Engineer: The target is the arginine repressor of Gammaproteobacteria, and the site centres on its last helix, with a neighbouring strand and loops. The binder is a nanobody, and numbering is sequential along each chain, with no antibody scheme.

Target: MTQAKLLAAFKALLKEERYGSQGEIVEALKQQGFSNVSQSKVSRMLSKHGAVRTRNAKQEMVYCLPAEISVPSAKAPLNQLVLDIQHNDVMVIIRTSPGAAQLIARLLDSVGKKEGVLGTIAGDDTIFIAPLKVSEIDFTLEKVKSLFEAHSVVPDNAE

Starting nanobody: QVQLQESGGGLVQAGGSLRLSCAASGNISIIRSMGWYRQAPGKEREFVAGIYKEDTYYADSVKGRFTISRDNAKNTVYLQMNSLKPEDTAVYYCAAFLRGSIESYWGQGTQVTVSS

The predicted pose of the binder on its target:
Amino acid sequence: MTQAKLLAAFKALLKEERYGSQGEIVEALKQQGFSNVSQSKVSRMLSKHGAVRTRNAKQEMVYCLPAEISVPSAKAPLNQLVLDIQHNDVMVIIRTSPGAAQLIARLLDSVGKKEGVLGTIAGDDTIFIAPLKVSEIDFTLEKVKSLFEAHSVVPDNAE
Amino acid sequence: QVQLQESGGGLVQAGGSLRLSCAASGNISIIRSMGWYRQAPGKEREFVAGIYKEDTYYADSVKGRFTISRDNAKNTVYLQMNSLKPEDTAVYYCAAFLRGSIESYWGQGTQVTVSS
Repeated sequence: MTQAKLLAAFKALLKEERYGSQGEIVEALKQQGFSNVSQSKVSRMLSKHGAVRTRNAKQEMVYCLPAEISVPSAKAPLNQLVLDIQHNDVMVIIRTSPGAAQLIARLLDSVGKKEGVLGTIAGDDTIFIAPLKVSEIDFTLEKVKSLFEAHSVVPDNAE
Repeated sequence: QVQLQESGGGLVQAGGSLRLSCAASGNISIIRSMGWYRQAPGKEREFVAGIYKEDTYYADSVKGRFTISRDNAKNTVYLQMNSLKPEDTAVYYCAAFLRGSIESYWGQGTQVTVSS
């Protein structure tokens, strides 16, 4: 019960799009009466619920939750968190919105060696993906890209 | 810059064979690798087979039944599909991946239907 109230308060704070650091989120939760919340708990909640950093209307980098996909509306799929994807014939590099790398890396962990991902390392805004074999890097990259397109894979180059 | 044209799809009985072809044209000198993908109704597009230089790659579901090959003189990639199953029914797409770019090029797709 208390954890459900904490989660609800946490999600409400992120919807405000005003908090740019985990310390700010901790302090805001404490002011709402959650005196036992720690930065490590906030960090885990950010990761677990897919929180990302983005620019708000004032151009400040703040934490937010990705929009939920609704039918038939286009919810904010993971591709809105990805700023750039490149490779150098050896590794795939993904640049993300600040704070989003851990969420995306967790999704990529589910891809596994069967789909050509040997492993990943994620920081705050950057993910390195090692392909299982460098010669299959294109196929690994294509699988990675498909995860960000919400699976309505289009003839997106048709236009 | 790169155009891909698939051919060879059709209707076939379970256990049968088909050979798909993908002819590449345009600025083909920048193609690094090519592959086949498929999409059944209501499902995500999935990887089937890929080729890079002499290396070939296959999805587990098609290993031992499908063979990808390339004719560099014709700039054409083939997918030989043997021992076909109803589960192989899908639109098959050819893809080309370019040097120095994350862009990919796709054909219009060719329908493969395997009846039981």

Analyst: None of these nanobodies has been made or assayed, so every structure and outcome is a prediction.

Engineer: The first step is I51T, in the binder's CDR2. What happens?

Analyst: I51 only grazes target F139. The replacement is predicted to be tolerated, and the start remains the running best. Threonine grazes the same ring, so the position probably contributes little.

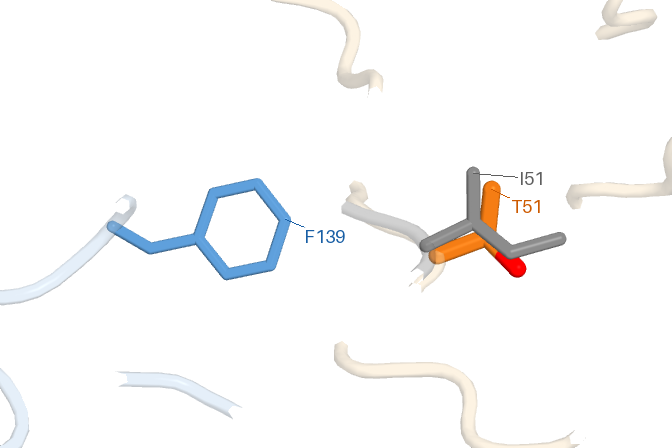
I51T beside target F139, with the old side chain gray, the new one orange and the target blue. Here and below, any dashes link polar atoms that lie close in one sampled model; the description keeps to bonds found in a majority of the models.

Engineer: And G50K, next door?

Analyst: G50 also just brushes target F139. The modelled interface deteriorates, and no reliable pose emerges. A spot that fits glycine may have no room for a long side chain.

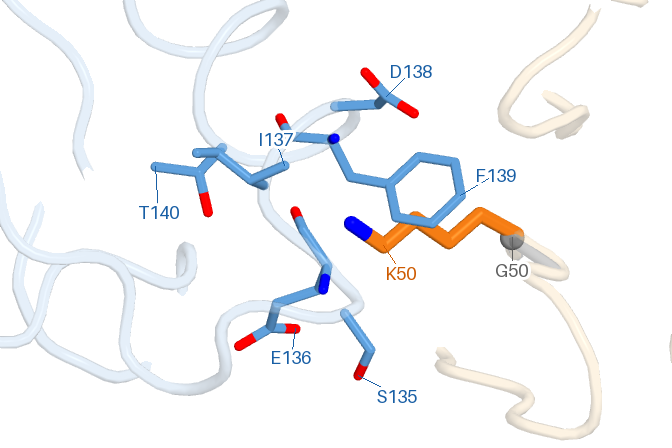
G50K overlaid on the earlier pose, near target E136, D138 and F139.

Engineer: What about R32Y, in CDR1?

Analyst: R32 hydrogen-bonds to target H87 and forms salt bridges with target D89 and D138. Tyrosine is predicted to impair binding. Its contacts are uncertain, but a neutral ring cannot replace a positive charge between two carboxylates, which is the likely cost.

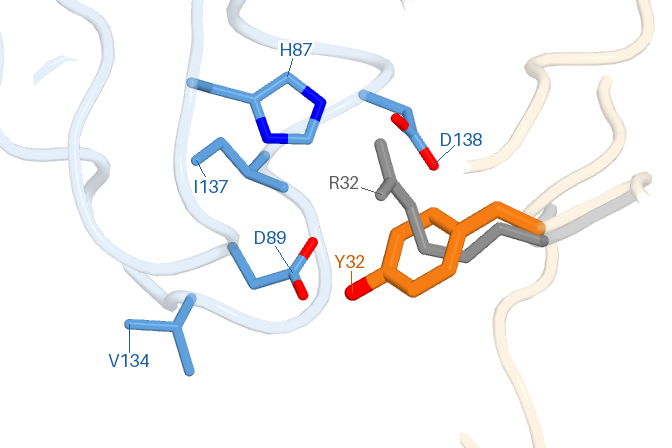
R32Y on the earlier pose, with target H87, D89 and D138.

Engineer: How does Y52L fare, in CDR2?

Analyst: Y52 rests against target S135. The variant is predicted to bind worse and cannot be placed with confidence. Leucine may fit that loop less well than a flat ring does.

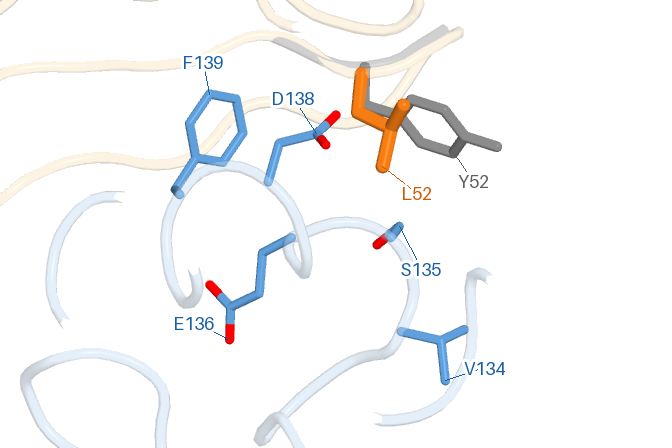
Y52L on the earlier pose, near target V134, S135 and E136.

Engineer: And Y52K?

Analyst: This replaces the same tyrosine lying against target S135. Lysine is predicted to be damaging, with no dependable pose. It offers length and a polar tip, but perhaps not the broad face this contact needs.

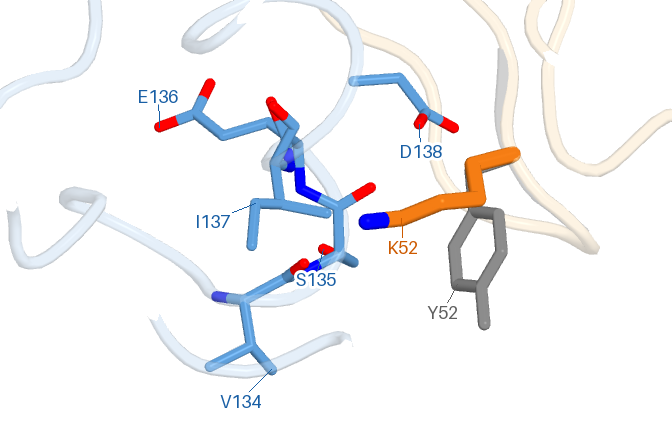
Y52K on the earlier pose, near target S135, E136 and D138.

Engineer: Back in CDR1, what does R32H do?

Analyst: R32 is the arginine linking target H87, D89 and D138. The modelled interface deteriorates and the pose is unresolved. Histidine is shorter and mostly uncharged, so it probably cannot bridge the aspartates.

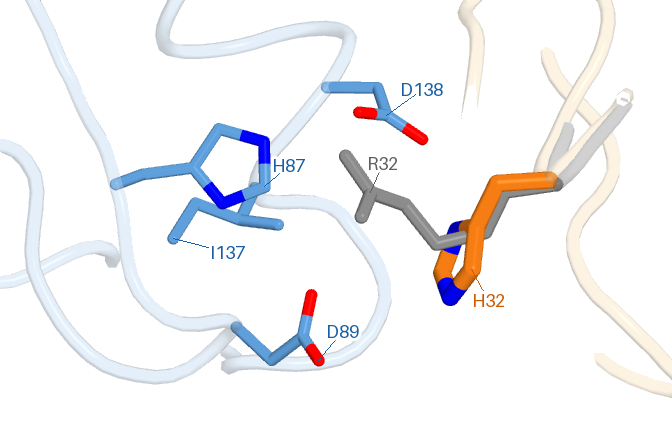
R32H on the earlier pose, with target H87, D89 and D138.

Engineer: What about Y52I?

Analyst: Y52 leans on target S135. Isoleucine is predicted to impair binding, with no trustworthy pose. As with leucine and lysine, the missing ring is a plausible cause. The starting design is still the running best.

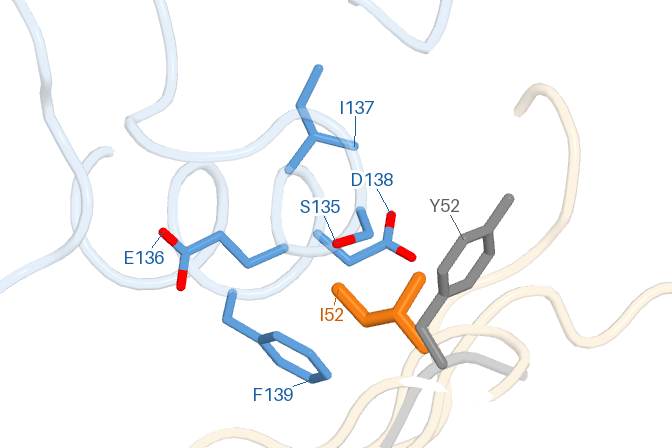
Y52I on the earlier pose, near target S135, E136 and F139.

Engineer: How does I102N fare, in CDR3?

Analyst: I102 lies against target I85 and L141, and its backbone hydrogen-bonds to target K145. Asparagine is predicted to improve binding, giving a new running best. It keeps the L141 and K145 contacts, trades I85 for target Q86 and H87, and hydrogen-bonds to both the backbone and side chain of H87. An amide plausibly suits the strand's exposed polar groups, enough to offset the losses elsewhere: binder S33 leaves target F139, and binder D55 loses its hydrogen bond to target S135.

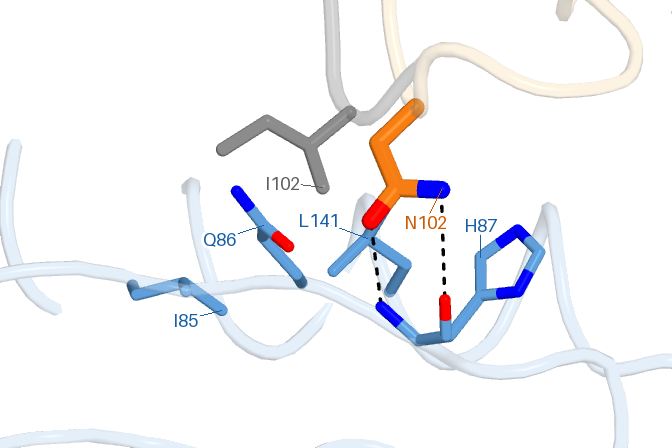
I102N among target I85, Q86, H87 and L141.

Engineer: On that background, what does S33R do?

Analyst: S33, in CDR1, hydrogen-bonds to target D138. The variant is predicted to bind far worse, and no convincing pose is found. Despite the nearby negative charge, arginine is probably too bulky here.

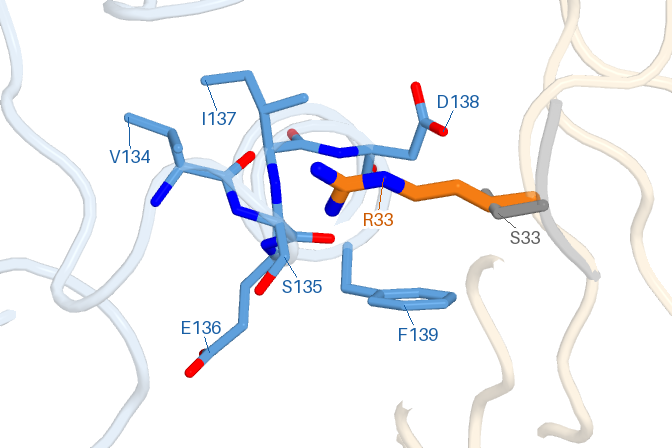
S33R on the earlier pose, near target S135, D138 and F139.

Engineer: And Y57S, in CDR2?

Analyst: Y57 hydrogen-bonds to target S135 and covers S135, E136 and F139. Serine is predicted to be advantageous and joins the running best. It touches and hydrogen-bonds to target E136, while binder D55 settles against target S135. The smaller side chain may let the loops sit closer.

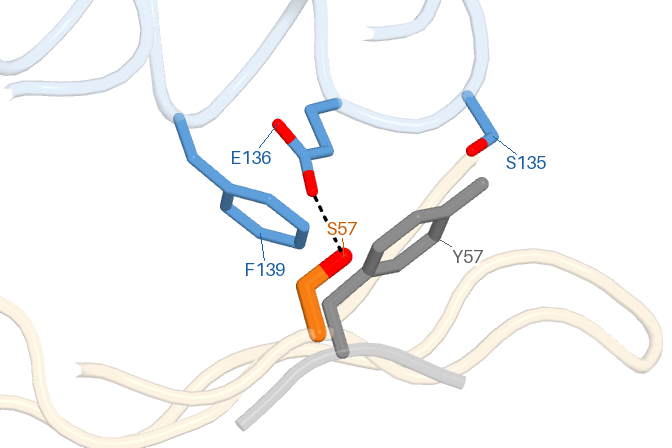
Y57S with target S135, E136 and F139.

Engineer: The next step is N102H+S104A, in CDR3. What happens?

Analyst: In the running best, N102 contacts target Q86 and L141 and hydrogen-bonds to the H87 backbone, while S104 skims target E142. Predicted binding is about unchanged, so neither is kept. H102 retains Q86 and makes a backbone hydrogen bond to target K145, binder E103 gains a salt bridge to K145, and A104 still skims E142. Gains and losses may cancel.

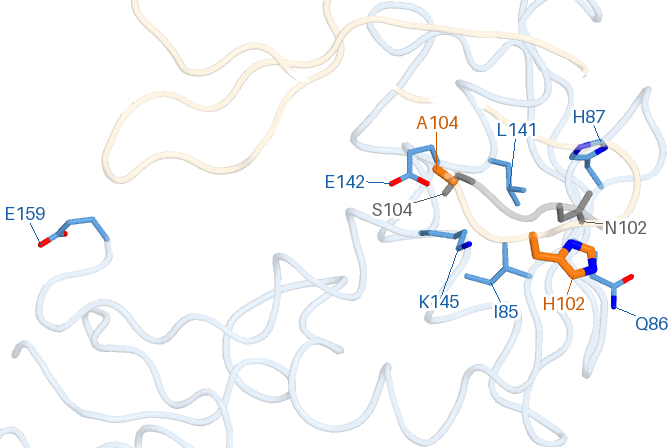
N102H+S104A with target Q86, H87, L141, E142 and K145.

Engineer: And Y105F?

Analyst: Y105, in CDR3, hardly reaches target A158. The replacement is predicted to be tolerated but is not kept. Phenylalanine makes no lasting contact, and there is apparently little to lose.

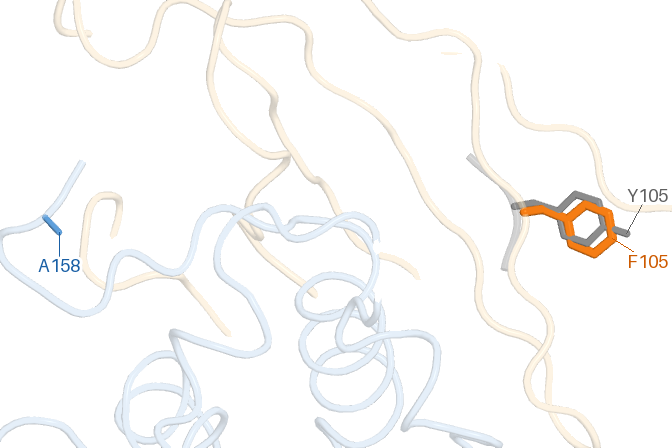
Y105F near target A158.

Engineer: What does S104Y do?

Analyst: S104 has only its glancing contact with target E142. The modelled interface holds level, and the running best stands. Tyrosine lies against target E142 and K145, and the contacts do not explain why that brings no gain.

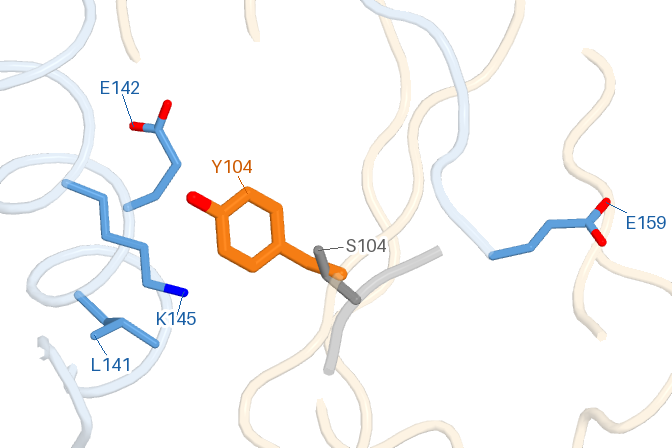
S104Y with target L141, E142 and K145.

Engineer: How about F97H+E103S, both in CDR3?

Analyst: F97 sits on target D138, F139 and E142, and E103 brushes target E159. The modelled interface improves, and both replacements enter the running best. H97 keeps the same partners, and S103 meets target A158. In the binder's framework, Q39 gains a hydrogen bond to the target S152 backbone, R45 meets target P155, and F47 meets target K143. A polar ring may suit the acidic helix, and losing a negative charge may ease the approach to the acidic tail, but neither replacement can be credited alone.

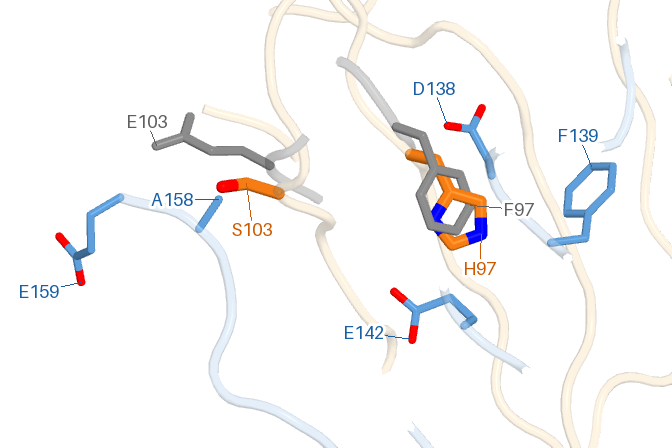
F97H+E103S with target D138, F139, E142, A158 and E159.

Engineer: And S101T?

Analyst: S101, in CDR3, scarcely contacts target H87. Threonine is predicted to be neutral and is not carried forward. Its contact is just as faint, so the added methyl probably finds no partner.

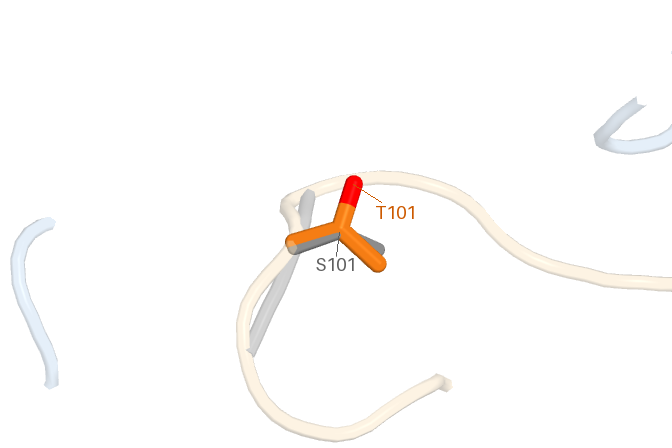
S101T, with no target residue near enough to be drawn.

Engineer: What about S33V+H97K?

Analyst: S33 hydrogen-bonds to target D138 and again touches F139, while H97 rests on target D138, F139 and E142. The pair is predicted to be severely damaging, leaving no credible pose. Valine lacks the hydroxyl and lysine lacks the ring, so either or both could be responsible.

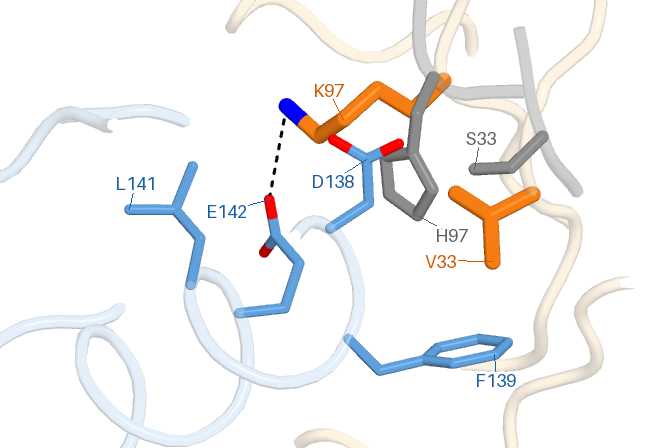
S33V+H97K with target D138, F139, L141 and E142.

Engineer: Which design is best overall?

Analyst: The one carrying Y57S+F97H+I102N+E103S. It is predicted to bind far better than the start, with moderate confidence in its modelled interface.

Final nanobody: QVQLQESGGGLVQAGGSLRLSCAASGNISIIRSMGWYRQAPGKEREFVAGIYKEDTSYADSVKGRFTISRDNAKNTVYLQMNSLKPEDTAVYYCAAHLRGSNSSYWGQGTQVTVSS

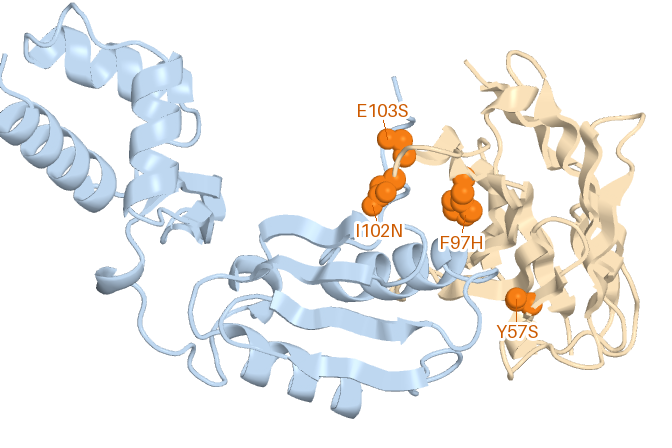
The final complex, with the target pale blue, the binder pale orange and the side chains that differ from the start as orange spheres.

Engineer: So what does this target want from a binder?

Analyst: The predictions favor arginine at binder position 32, bridging target D89 and D138, and a small hydrogen-bonding serine at 33. In CDR2 they favor glycine at 50, tyrosine at 52 against target S135, and serine at 57 bonding to target E136. In CDR3 they favor asparagine at 102, bonding to the target H87 backbone, and a ring at 97 over the helix, with histidine there and serine at 103 supported only as a pair. The binder's framework also contributes, with R45 pairing with target E142 and E149, and W106 lying against the helix and tail.

The predictions disfavor long, positive side chains at binder positions 33 and 50, even on this acidic surface, as well as losing the charge at 32 or the ring at 52. The replacements tried at 51, 101, 104 and 105 make little predicted difference.